User: The target is a bacterial zinc finger DksA/TraR C4-type domain-containing protein.

Target sequence: MSVDSPTHLTDGQLGALRDEIDRQLAKLQRSMRVTNEALRPVELDQTAVGRLSRIDLLQNQGLTRNLHQREQISLALLLEALKKMEAGAYGVCTACGSHIPFERLFVFPETPDCAACG

Starting minibinder: GPIDYDELERELEEAVEIIAEELGDEELAREIVAEGREEAEGEADSAVALGLRAFLRAARIAALLEGDEAVADRLIARRRRRRARR

All structures, and every verdict on how a change affects binding, are computed rather than measured.

What does R60N do in the binder's third helix?

Advisor: Computed binding goes down sharply. Binder R60 hydrogen-bonds to target Q24 and the V107 backbone, rests against both residues, and forms a salt bridge with E110. With asparagine, the binder cannot be placed reliably, probably because a short, neutral side chain cannot span those partners. The starting design remains the running best.

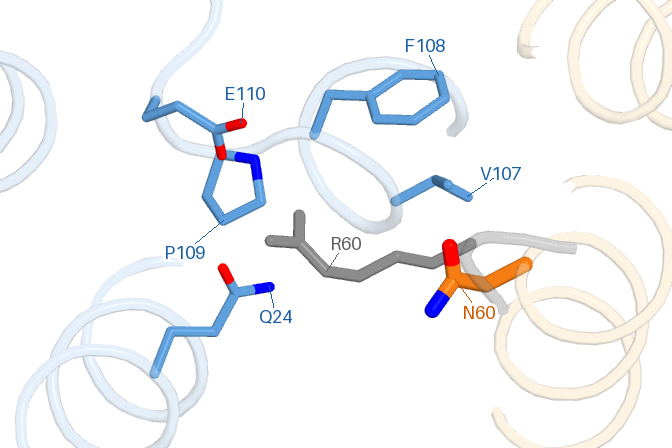
R60N beside target Q24, V107 and E110, with the old side chain gray, the new one orange and target residues blue. Each close-up shows one of several predicted models, with close polar atoms joined by dashes; the text counts only contacts that most of the models share.

User: What about R53M, in the same helix?

Advisor: It brings a predicted gain and becomes the running best. Both side chains lie against target F106. Methionine plausibly suits that aromatic ring better, offering a flexible, nonpolar surface without a charge.

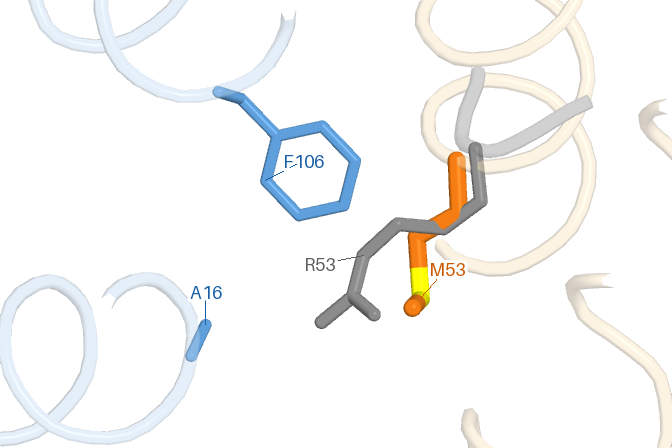
R53M with target A16 and F106.

User: And E39Q in helix 2, with L52F and E66L in helix 3?

Advisor: The predicted loss is large. Binder E39 has salt bridges with target R23 and K27, while glutamine holds no lasting contact. The new F52 meets target E103, and binder position 66 stays unengaged. The lost bridges are a likely cause, though this trial cannot separate the changes.

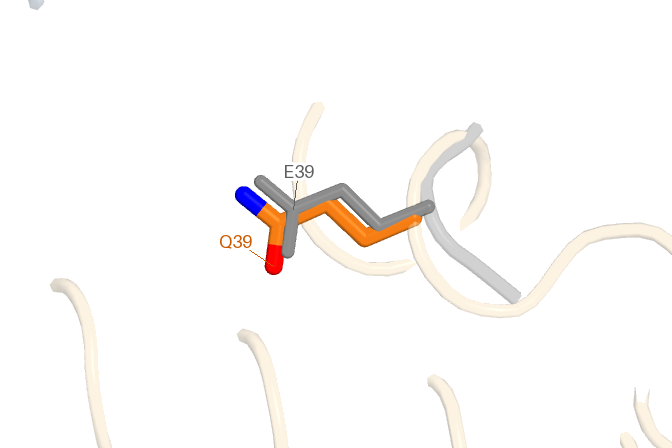
E39Q, with the old binder laid onto the new pose and no target residue near enough to draw.

User: How do L56V in helix 3 and E69A and A72G in helix 4 fare?

Advisor: Computed binding falls steeply. Valine keeps the leucine's contacts with target F106 and V107 but misses E103. E69A removes a salt bridge to target R104, and A72G gives up contact with target F108. New contacts form elsewhere, but apparently do not make up for the trimmed side chains.

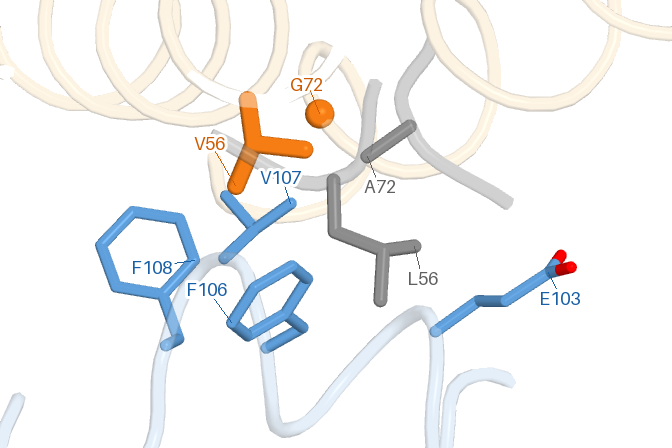
L56V and A72G with target E103, F106, V107 and F108.

User: What happens with R57E, R60N and R80K together?

Advisor: There is a large predicted loss, and the binder's placement becomes uncertain. In the running best, these arginines of helices 3 and 4 pair with target E20, E110 and E103, respectively. Reversing a charge near target E20 could add repulsion, but R60N is already damaging alone, so the others' share is unknown.

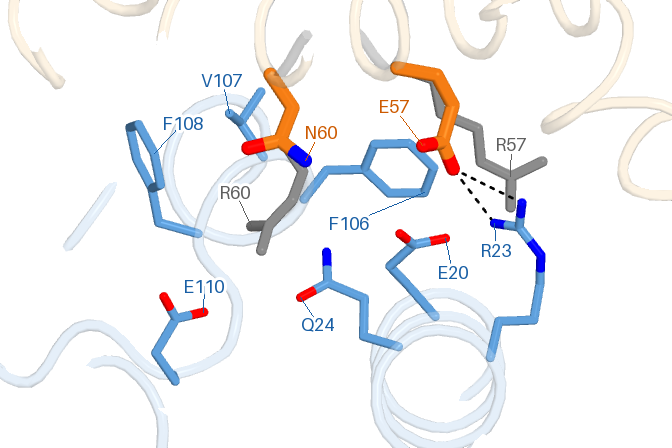
R60N and R57E near target E20, R23, Q24 and E110.

User: What does E39Q do by itself?

Advisor: Computed binding again drops far. The salt bridges to target R23 and K27 vanish, and elsewhere binder R60 loses target E110 and binder A63 loses target F108. Glutamine is about the size of glutamate, which points to the negative charge as the useful feature.

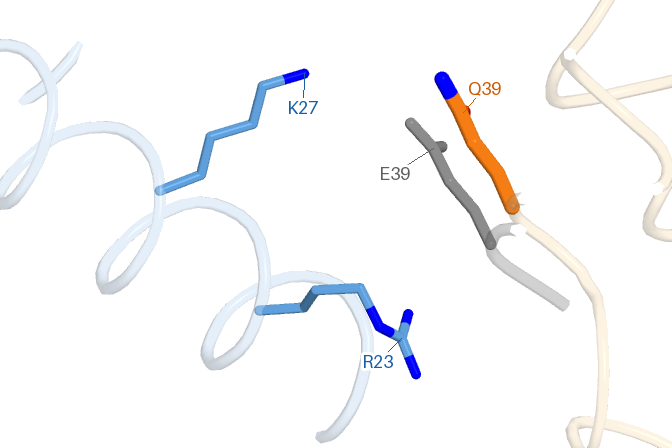
E39Q with target R23 and K27.

User: And E31R, also in helix 2?

Advisor: That gives a predicted loss. Neither side chain engages the target consistently. Binder E43 now sits near the like-charged target E20, but the contacts offer no direct explanation.

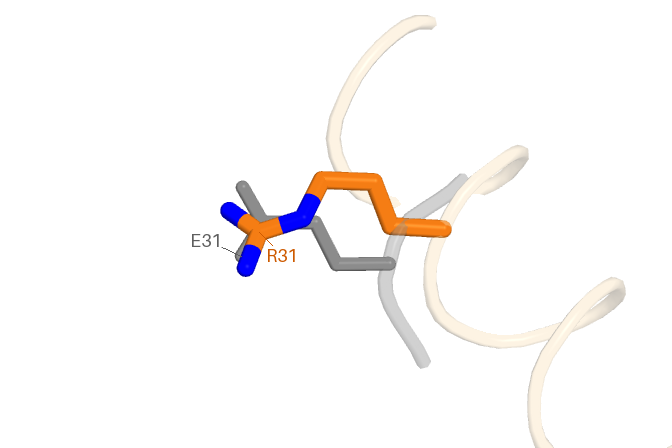
E31R, with no target residue within drawing range.

User: How does E39Y compare with the running best?

Advisor: Computed binding goes down a long way. Tyrosine hydrogen-bonds to target E20 and leans on E20 and R23, but the salt bridges are gone, and binder L56 and R57 lose contact with target E103 and R23, respectively. A neutral ring seems a poor substitute for an acid here.

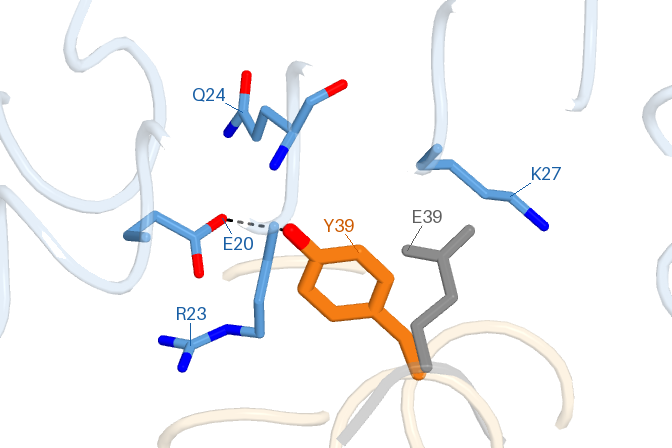
E39Y near target E20, R23 and K27, with the old binder laid onto the new pose.

User: What about I19F in helix 1, combined with L52F and E66L?

Advisor: Computed binding goes up, and all three join R53M in the running best. Binder F52 reaches target E103, which leucine does not, perhaps by laying its ring along the glutamate's carbon chain. Binder positions 19 and 66 have no stable target contact before or after, yet no single change can be credited. The result also supports E39Q as the source of the earlier loss alongside L52F and E66L.

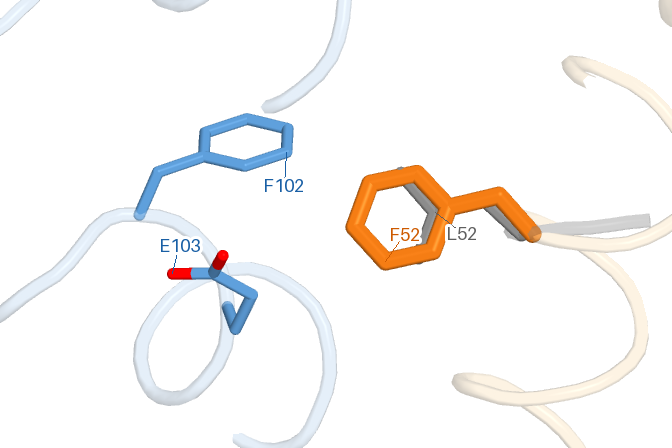
L52F with target F102 and E103.

User: What comes of E39A, L56F and I76K?

Advisor: A large predicted loss, with no dependable model of the complex. Alanine cannot keep the bridges to target R23 and K27. Phenylalanine may crowd the leucine's site on target E103, F106 and V107, while lysine replaces a nonpolar helix 4 contact with target E103. Any of these could contribute.

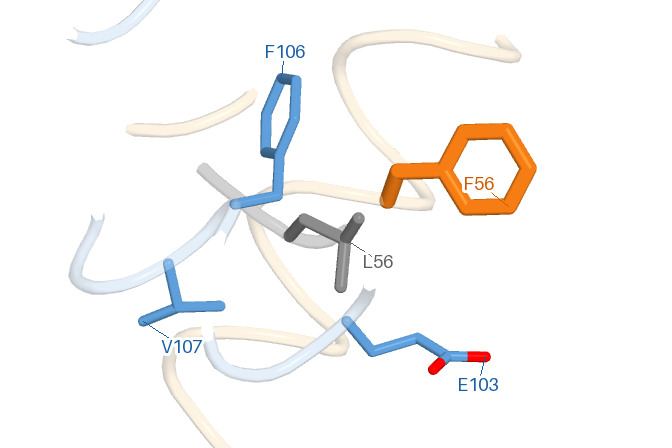
L56F near target E103, F106 and V107, with the variant laid onto the earlier design's pose.

User: And F52L, M53R and A59V, all in helix 3?

Advisor: Together they lower computed binding greatly. F52L gives up the contact with target E103, and M53R returns the previously less favored arginine to target F106. A59V turns a glancing touch on target V107 into a fuller contact, though its own effect cannot be separated.

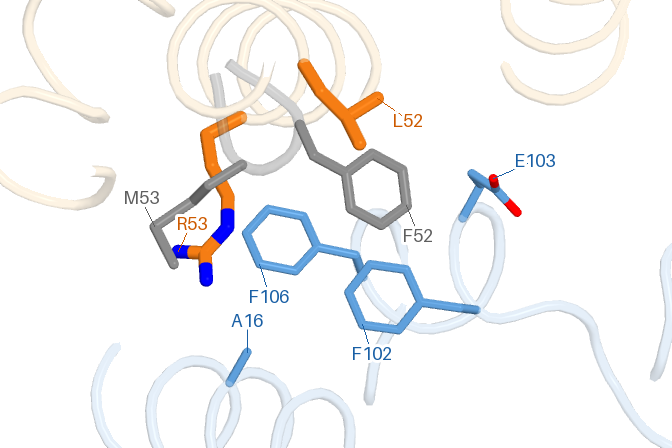
M53R and F52L with target F102, E103 and F106.

User: What does R80M do in helix 4?

Advisor: It causes a large predicted loss. Methionine still touches target E103 but cannot form the arginine's salt bridge. The same substitution helps opposite target F106, so its value appears to depend on the partner: an aromatic ring there, an acid here.

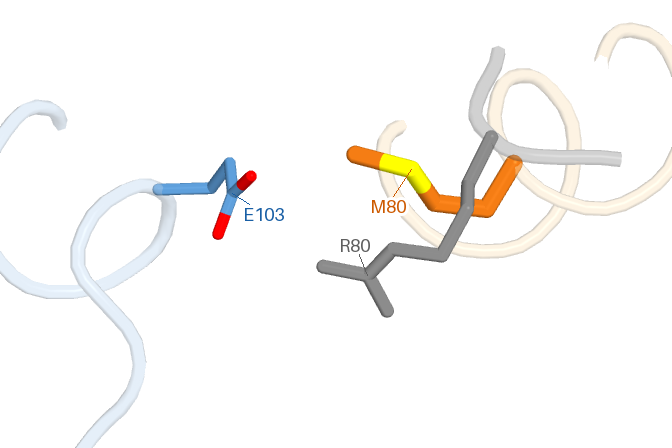
R80M with target E103.

User: How about E39D, R60Q and R80Q?

Advisor: Computed binding goes down heavily, and the binder shifts position. Aspartate keeps the charge but loses target R23 and K27, perhaps for lack of reach. Binder Q60 hydrogen-bonds to target E20 and the backbone of F106 and V107, but loses Q24 and E110. Binder Q80 only grazes target E103. Each change removes charge pairing, so the blame may be shared.

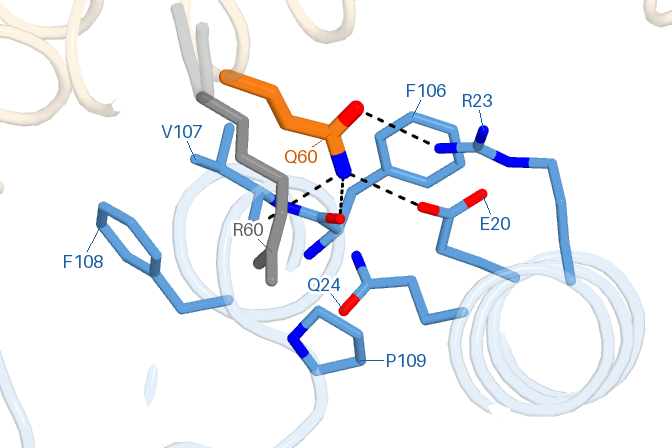
R60Q among target E20, Q24, F106 and V107.

User: What if D25S, in a binder loop, accompanies M53R and A59V?

Advisor: The result is a predicted loss. Binder position 25 has no persistent target contact either way, R53 lies against target F106, and the valine presses on target V107. The drop is smaller than when F52L accompanies the same pair. That hints that binder F52, here also touching target F102, is useful, although D25S clouds the comparison.

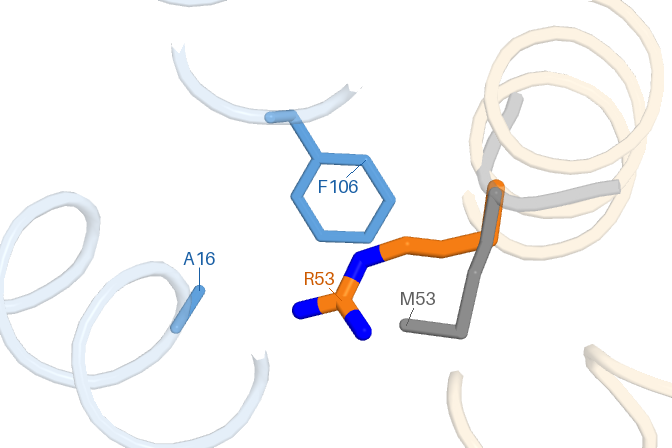
M53R with target A16 and F106.

User: What about E39F, M53D and L56N?

Advisor: Computed binding plunges, and no trustworthy arrangement emerges. E39F removes the acid facing target R23 and K27, while the other changes put polar groups where nonpolar ones cover target F106 and V107. Both patches are probably mismatched.

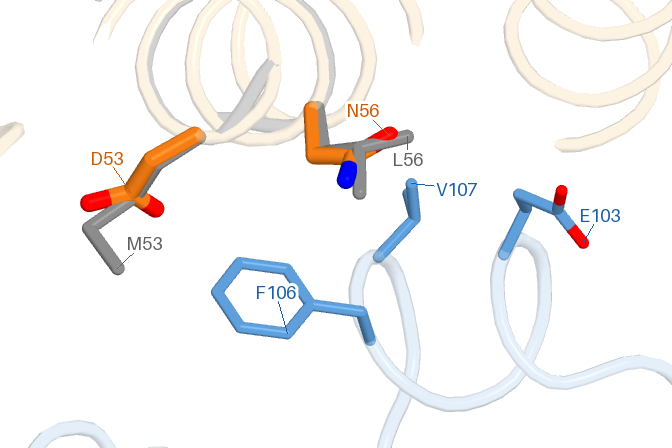
L56N and M53D near target E103, F106 and V107, with the variant laid onto the earlier design's pose.

User: How does E39Y fare on the present running best?

Advisor: It is a predicted loss again, though a less severe one. Tyrosine now rests against target R23 and K27 without salt bridges, while binder L56 loses target E103 and binder D73 loses target A115. Touching the basic pair seems less valuable than complementing its charge.

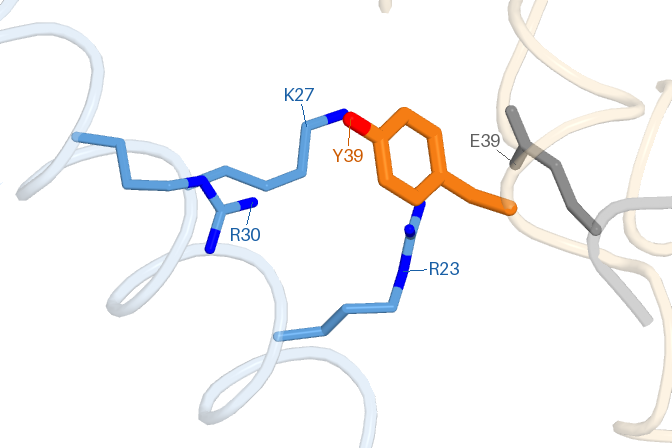
E39Y with target R23, K27 and R30.

User: And F52N, R57Y and D73P?

Advisor: The predicted loss is large, and where the binder sits is unresolved. The changes remove the ring against target E103 and the charges paired with target E20 and R104. Proline may also distort binder helix 4, but the individual effects are unknown.

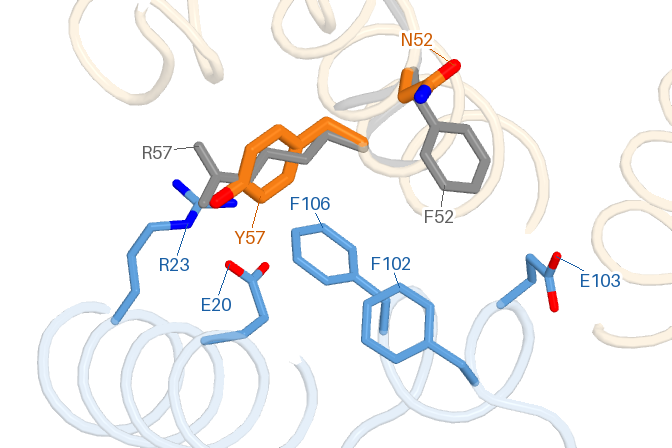
R57Y and F52N near target E20, R23, E103 and F106, with the variant laid onto the earlier design's pose.

User: Which design is best overall, and what does this target want from a binder?

Advisor: The best carries I19F, L52F, R53M and E66L, with a large predicted gain over the start and a confidently modelled interface.

Its sequence: GPIDYDELERELEEAVEIFAEELGDEELAREIVAEGREEAEGEADSAVALGFMAFLRAARIAALLLGDEAVADRLIARRRRRRARR

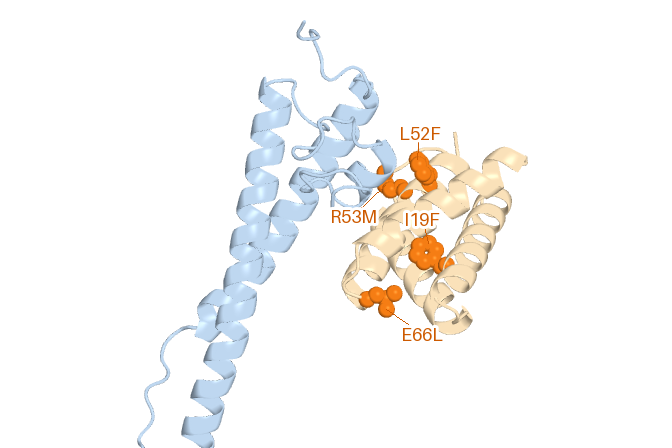
The whole final complex, with the target pale blue, the binder pale orange and side chains that differ from the start as orange spheres.

The predictions favor nonpolar cover for target F106, V107 and F108, supplied by binder M53, L56, A63 and A72. Of these, only methionine at 53 is supported by a single change. An aromatic ring at binder position 52, beside target E103, also looks helpful.

Around that patch, they favor complementary charges. The clearest cases are binder E39 facing target R23 and K27, binder R60 reaching target Q24, V107 and E110, and binder R80 pairing with target E103. Binder R57 pairs with target E20, and binder E69 and D73 with target R104, but these are changed only in combinations.

The predictions argue against neutralizing binder positions 39, 60 or 80, even when the replacement still touches the target. Less directly, they discourage shrinking, enlarging or adding polarity at binder L56, and putting glycine or proline into helix 4.